# A nanobody against a BrnT family toxin

A surface that mixes hydrocarbon, charged groups and peptide backbone poses a problem of compensation: covering nonpolar groups is generally favorable, but polar groups stripped of water need new partners. This site on a bacterial BrnT family toxin presented such a mixture across its strands, helices and loops.

Target sequence: MQLAWDPKKAAYNLRKHGVSFKEAATVFGDPFTVTFGDPDHSTEENRYLTIGRSENQSMLIVVHADRGEEVRIISARRATPRERRFYEEKEQT

Starting nanobody sequence: DVQLVESGGGLVQAGGSLRLSCAASGFISRLDTLYWGRQAPGKGREWVSGIGLYNNVTAYASSVKGRFTISRDNAKNTLYLQMNNLKPEDTALYYCARRVVIALFDYTDYWGQGTQVTVSS

Computed backbone of the complex, before any changes:
Amino acid sequence: MQLAWDPKKAAYNLRKHGVSFKEAATVFGDPFTVTFGDPDHSTEENRYLTIGRSENQSMLIVVHADRGEEVRIISARRATPRERRFYEEKEQT
Amino acid sequence: DVQLVESGGGLVQAGGSLRLSCAASGFISRLDTLYWGRQAPGKGREWVSGIGLYNNVTAYASSVKGRFTISRDNAKNTLYLQMNNLKPEDTALYYCARRVVIALFDYTDYWGQGTQVTVSS
Repeated sequence: MQLAWDPKKAAYNLRKHGVSFKEAATVFGDPFTVTFGDPDHSTEENRYLTIGRSENQSMLIVVHADRGEEVRIISARRATPRERRFYEEKEQT
Repeated sequence: DVQLVESGGGLVQAGGSLRLSCAASGFISRLDTLYWGRQAPGKGREWVSGIGLYNNVTAYASSVKGRFTISRDNAKNTLYLQMNNLKPEDTALYYCARRVVIALFDYTDYWGQGTQVTVSS
């Protein structure tokens, strides 16, 4: 898996959400991630949502697009309590 | 419909090895997760090992880490669990499972019938 992103989007995301794309990229090393098709953008481009833990143990939602073996990070934010509960219930099973 | 068929279980002496297989029918999305679970007599189900098909990252329960290896063969739609250095406490019904994403933050699990592994001392 090759990870990439637009530095301008990374800077914007850090200002808006307080989450660096460098940290967001570490979510893809979490074996318990869950990935969904993004319903708002799935017909225009191959966009996905991934929930998982970063290397700093932050629970993140990462929006990304796939092009073959490359994954391009578009945005990242901290998970809401409901989203965190979804993830945590799966760790306990 | 989706079907999962486990095989490769049996009786083995402690210290021995077995390789379990799970043949999956139907389409498997790379958004799915494949995993192995087990259930010992009189106990609840225990998650053993999983592989996310999107990122190909594997995970193991602490009780099996270093002894068990999960793998898959995409061409055959088959999930494997190589079990080495087996111990009597590994005795259980082993089942494979497929987690299918059905909506945003929603999924359902499909389970196989299981294959029995019995480790004698």

Numbering is sequential along each chain and follows no antibody scheme. Nothing was assayed; all structures and effects on binding were computed predictions.

At the start, the binder's CDR2 loop lay along target residues Phe28 to Thr35 and reached His64 and Asp66. CDR1 met the target's strands around Tyr48, while CDR3 spanned target Phe36 and the helical residues Glu83, Phe86 and Lys90. Each candidate was made from the running best, initially this starting design.

1. The first candidate carried N55Y and was predicted to be a looser binder than the starting design. In CDR2, Asn55 had hydrogen-bonded to target Thr33 and the backbone of Phe28. Tyrosine could not be placed with confidence. Its long ring probably could not reproduce the short-range bonding of an amide.

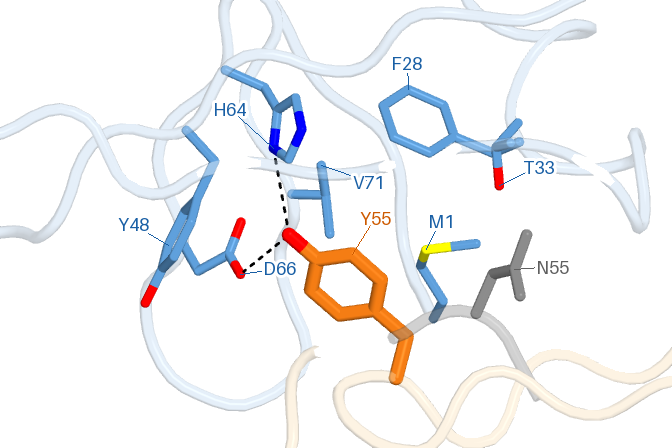
N55Y near target Phe28 and Thr33, with the old side chain gray, the new one orange and target residues blue. Only one of the repeated predictions is pictured each time, with dashes for its possible hydrogen bonds; some don't hold up in repeat predictions, and the text doesn't count them.

2. With L104N and D106G in CDR3, the binder was predicted to hold the target less tightly. Binder Leu104 had rested against target Phe36, whereas Asp106 only grazed that ring and target Phe86. No reliable pose emerged. A weakened hydrophobic contact or a more flexible loop could explain the loss, but the changes were not separated.

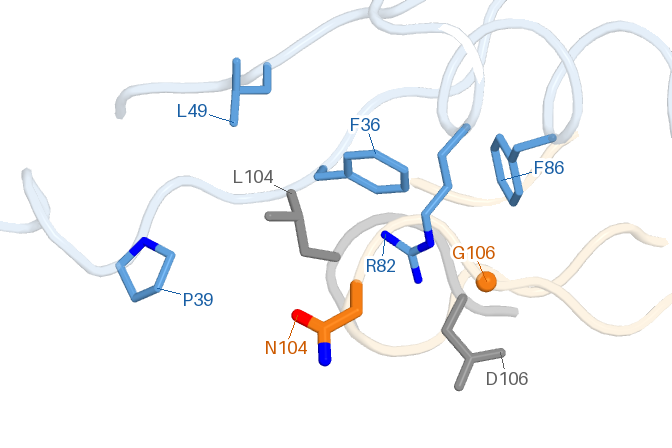
L104N and D106G beside target Phe36, Leu49 and Phe86.

3. As a variant of the starting design, L104P was a weaker binder in the prediction. Leucine's contact with target Phe36 gave way to an uncertain arrangement. Proline is also nonpolar, but its shorter reach and constrained backbone may have suited this part of CDR3 poorly.

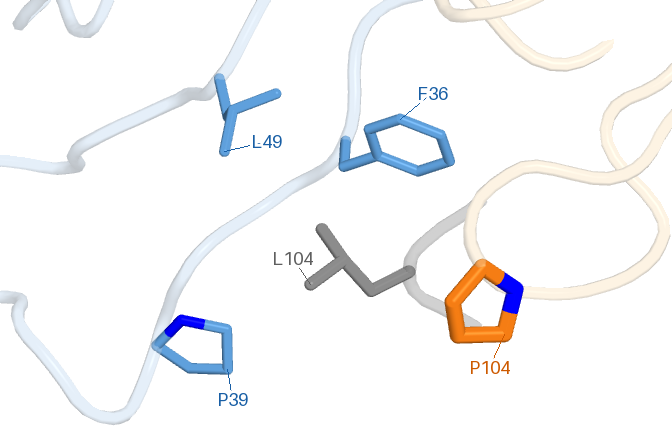
L104P with target Phe36, Pro39 and Leu49.

4. Next came Y54Q, computed to bind more loosely than the running best. Tyr54 of CDR2 had lain against target Met1, Phe28, Thr35, His64 and Asp66, hydrogen-bonding to the histidine and aspartate. Glutamine's position was unresolved. It can form hydrogen bonds too, so the missing aromatic surface was a plausible cause.

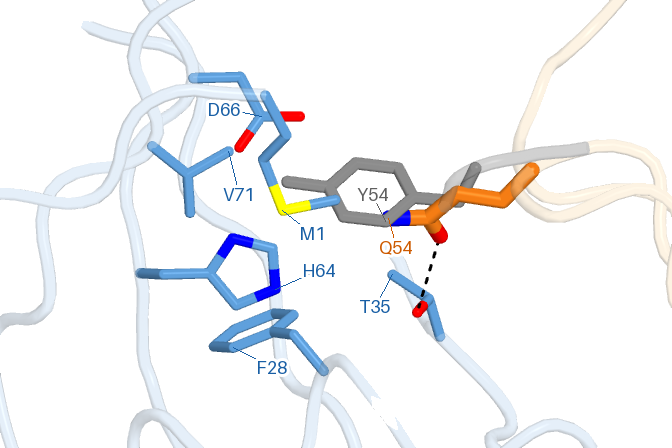
Y54Q among target Phe28, His64 and Asp66.

5. With T58F, the binder was predicted to bind more tightly, and it became the running best. Threonine and phenylalanine at this CDR2 position both merely brushed target Pro31, so direct contacts did not explain the gain.

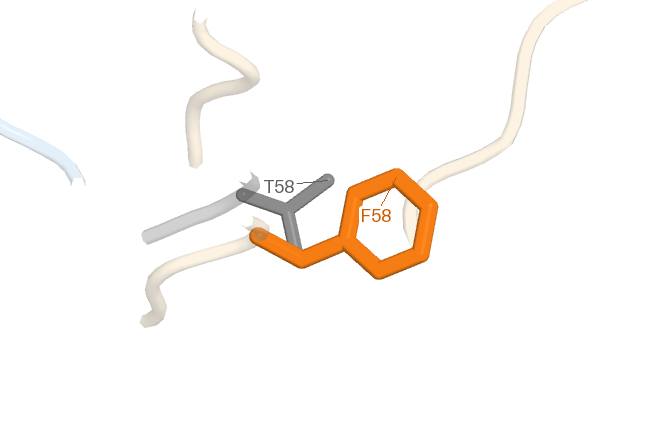
T58F, with no target residue near enough to be drawn.

6. As a variant of the new running best, Y54R was a far weaker binder by prediction. Binder Tyr54 had fitted against target Met1, Phe28, Thr35 and His64, with a hydrogen bond to His64. Arginine had no dependable placement. Although target Asp66 offered an opposite charge nearby, a flexible cation apparently could not replace the ring.

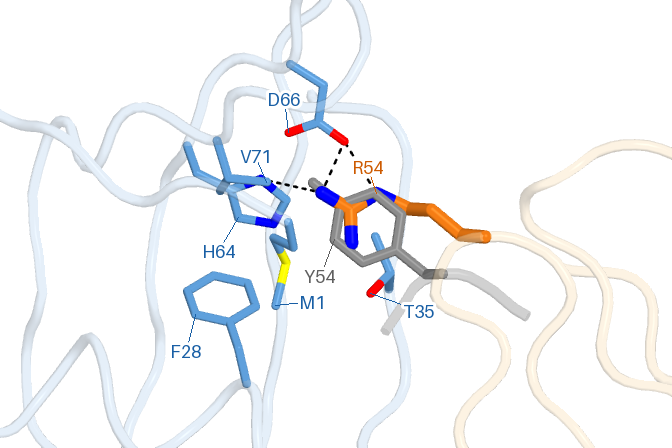
Y54R near target Met1, Phe28, His64 and Asp66.

7. The change evaluated was N55G, and the modelled result was a far looser binder. Binder Asn55 had been bonding to target Thr33 and the backbone of both Phe28 and Asp30. The candidate's pose was uncertain, but glycine has no side chain to make those bonds, suggesting that bulk alone had not been the trouble with N55Y.

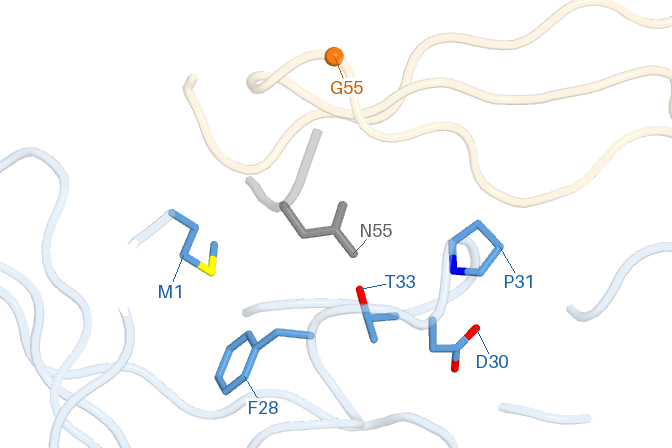
N55G laid onto the earlier design's pose, beside target Phe28, Asp30 and Thr33.

8. With L104H, the binder was expected to bind much less tightly. Binder Leu104 had leaned on target Phe36, and histidine could not be located reliably. Together with the asparagine and proline results, this suggested a preference for a projecting aliphatic side chain beside that ring.

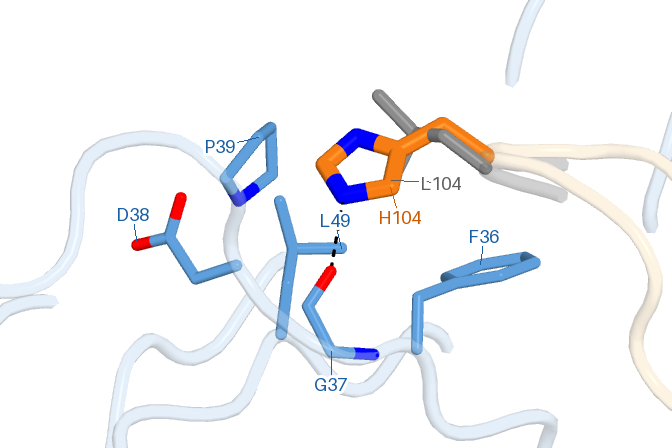
L104H beside target Phe36, Asp38 and Leu49.

9. The variant combining V101M and Y107M was predicted to be a weaker binder than the running best. In CDR3, Val101 had touched target Phe36, and Tyr107 had covered target Val34, Phe86 and Lys90. Neither methionine was confidently positioned. Flexible chains may have packed less well than branched and aromatic ones, though either change could have been responsible.

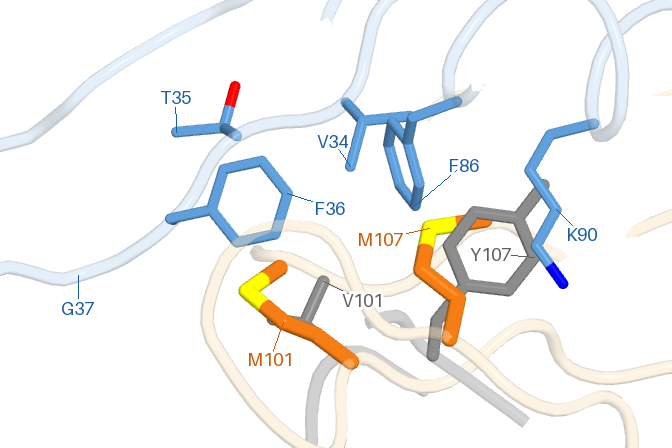
V101M and Y107M with target Val34, Phe36, Phe86 and Lys90.

10. Evaluation of L31S gave a far looser predicted binder. Leu31 of CDR1 had nestled against Thr35, Phe36 and Tyr48 on the target's strands. No trustworthy pose was found with serine, which was probably too small and polar to cover this largely aromatic patch.

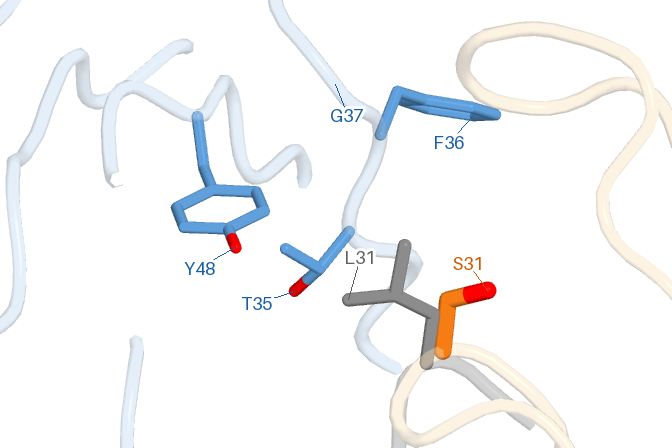
L31S laid onto the earlier design's pose, near target Thr35, Phe36 and Tyr48.

11. With N55Q and F105L, the binder was computed to bind much less tightly. Binder Asn55 had supplied backbone hydrogen bonds, while Phe105 of CDR3 had sat among target Phe36, Ile51, Ile61, Glu83 and Phe86. The new contacts were uncertain. The lengthened amide, the lost ring or both could have spoiled the fit.

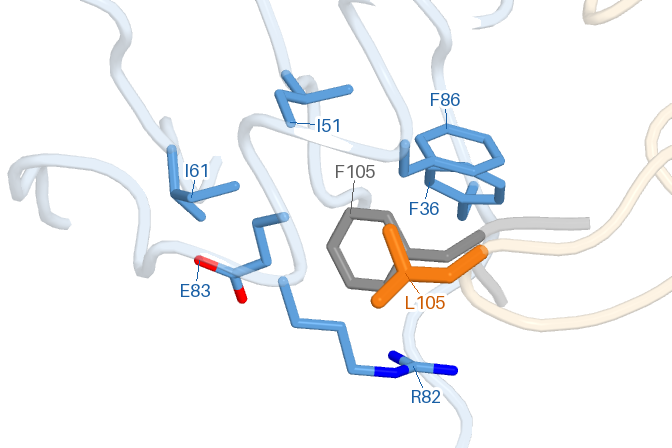
F105L among target Phe36, Ile51, Ile61 and Phe86.

12. As a variant of the running best, G52N with N56G was a far stronger predicted binder, and both CDR2 changes were carried forward. Gly52 had made no lasting contact; Asn52 lay against target Pro31 and hydrogen-bonded to the backbone of Pro31 and Thr33 and to the Thr33 side chain. Binder position 56 had no steady contact before or after. In CDR3, Arg99 gained packing with target Lys90 and Val101 with target Val34, while Phe105 lost target Ile51. The new hydrogen bonds offered a likely explanation, although Gly56 may have helped shape the loop.

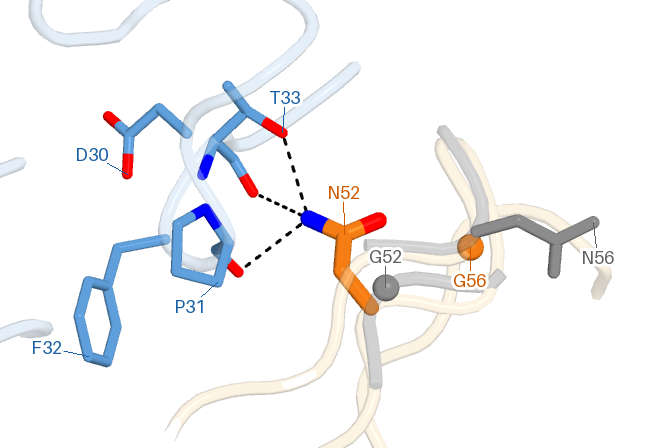
G52N and N56G by target Asp30, Pro31, Phe32 and Thr33.

13. The next change was V100A, which gave a tighter binder in the prediction and became the running best. Neither residue at this CDR3 position steadily touched the target. Binder Phe105 gained contact with target Leu49, and binder Val101 lost target Val34. The loop may have resettled, but these shifts did not clearly explain the gain.

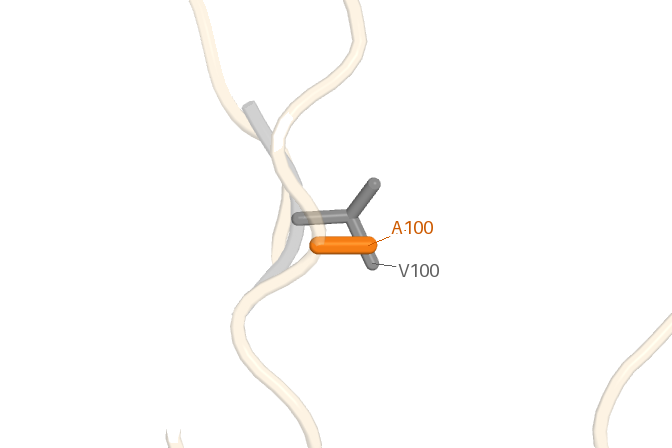
V100A, with no target residue within drawing distance.

14. With L31G and Y54I, the binder was predicted to hold the target far less tightly. Binder Leu31 had covered target Thr35 and Tyr48, and binder Tyr54 had combined broad packing with hydrogen bonds to target His64 and Asp66. The resulting pose was unreliable. Both changes removed contacting groups, and their shares of the loss were unknown.

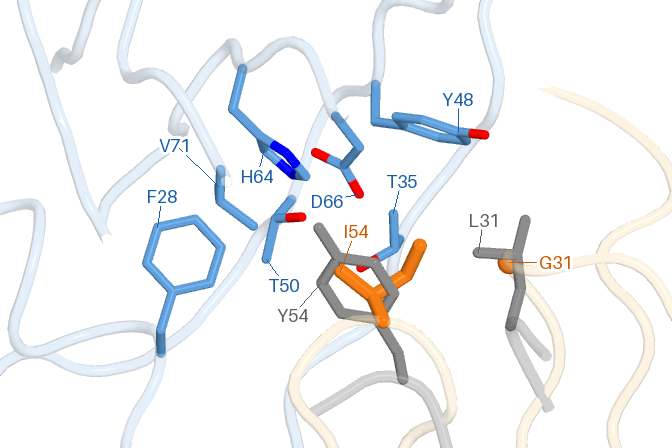
L31G and Y54I near target Thr35, Tyr48, His64 and Asp66.

15. The F105I variant was modelled as a far weaker binder than the running best. Binder Phe105 had reached target Phe36, Leu49, Ile61, Glu83 and Phe86; isoleucine kept only Phe36 and Phe86, although binder Leu104 picked up target Leu49. Hydrophobicity alone seemed insufficient without the ring's reach and flat shape.

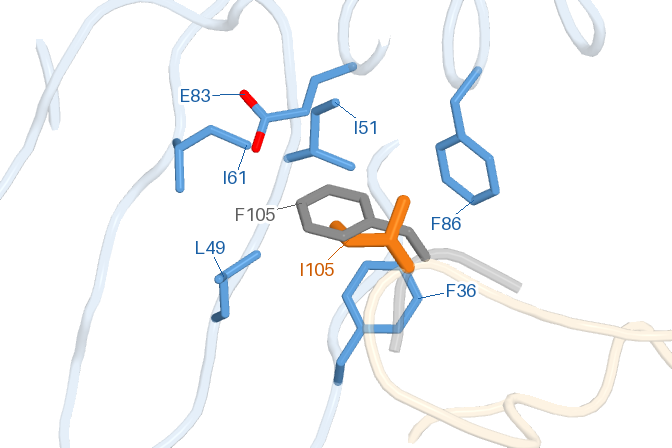
F105I among target Phe36, Leu49, Ile61, Glu83 and Phe86.

16. When N55L was evaluated, the predicted result was a far looser binder. Leucine touched target Met1 and Phe28 but forfeited the hydrogen bonds to Phe28, Asp30 and Thr33. Binder Asn52 and Val57 also lost packing with target Pro31 and Gly29, respectively, while binder Leu31 regained target Phe36. Since leucine roughly matches asparagine in shape, the loss pointed to the amide's polarity.

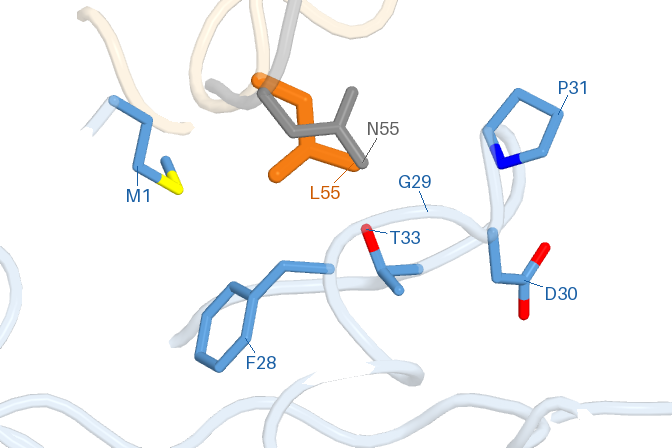
N55L beside target Met1, Phe28, Asp30 and Thr33.

17. With N52Q, the binder was expected to bind far less tightly. Where binder Asn52 had bonded to target Pro31 and Thr33, glutamine only skimmed those residues and Thr35. Binder Leu31 again picked up target Phe36. An extra methylene apparently moved the amide out of register with the target backbone.

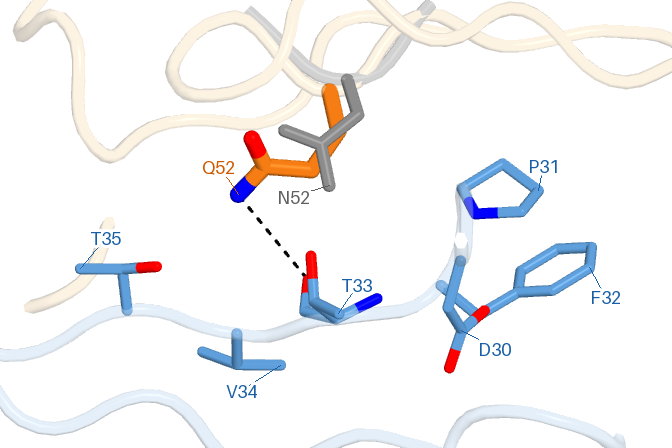
N52Q near target Pro31, Thr33 and Thr35.

18. As a variant of the running best, N55V with F105Y was a weaker binder by computation. Binder Val55 touched target Phe28 without the former hydrogen bonds. Binder Tyr105 kept target Phe36, Glu83 and Phe86 and added a hydrogen bond to Glu83, but lost Leu49 and Ile61. The pairing left tyrosine's own effect unknown.

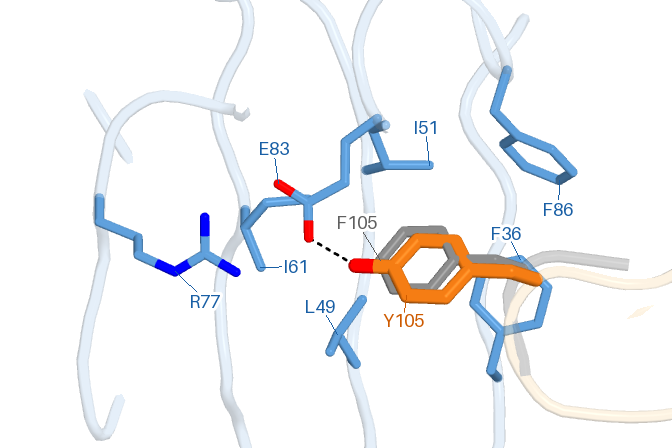
F105Y with target Phe36, Leu49, Ile61, Glu83 and Phe86.

19. N52K and N55I were evaluated together, and the binder was predicted to be far looser than the running best. Binder Lys52 touched and hydrogen-bonded to target Thr33, and Ile55 met target Met1 and Phe28, but neither retained the bonds to target backbone. Binder Tyr54 lost its packing with target Met1 and Phe28 and its bond to Asp66, while binder Leu31 gained target Phe36. The disturbance thus seemed to spread through CDR2.

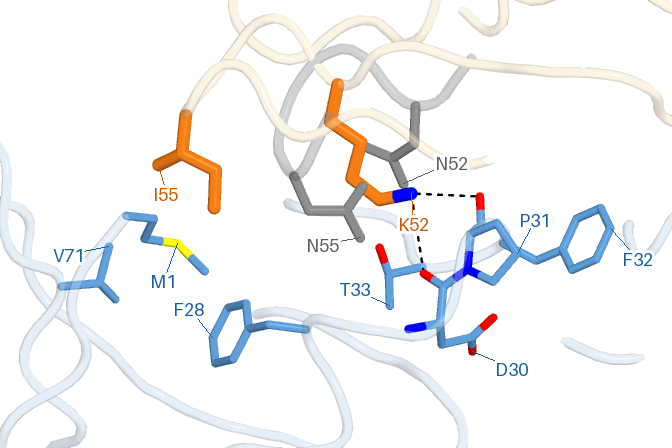
N52K and N55I beside target Met1, Phe28, Pro31 and Thr33.

The best design overall was candidate 13, carrying G52N, N56G, T58F and V100A. Its interface was modelled with confidence, and it was predicted to bind far more tightly than the starting design.

Final sequence: DVQLVESGGGLVQAGGSLRLSCAASGFISRLDTLYWGRQAPGKGREWVSGINLYNGVFAYASSVKGRFTISRDNAKNTLYLQMNNLKPEDTALYYCARRAVIALFDYTDYWGQGTQVTVSS

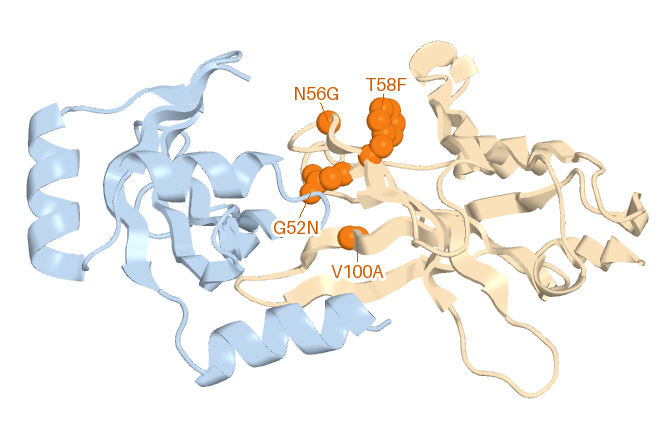
The final complex, with the target pale blue, the binder pale orange and side chains that differ from the start as orange spheres.

The predictions favored a binder that met the target's backbone from Phe28 to Thr33 with short amides, Asn52 and Asn55. They also favored aromatic rings: binder Tyr54 for packing and hydrogen bonding at target His64 and Asp66, and binder Phe105 between the target's strands and its helical Glu83 and Phe86. Leucine suited binder position 31, against target Thr35 and Tyr48, and position 104, against target Phe36. Binder Val101 and Tyr107 were supported only as a pair. Binder Phe58 and Ala100 helped with little or no direct contact, while Gly56 was never assessed alone.

The changes to avoid, by these predictions, were lengthening or removing either amide, trading backbone hydrogen bonds for hydrocarbon contact, replacing the rings at 54 and 105 with nonaromatic chains, and giving up either leucine for a smaller or more polar residue.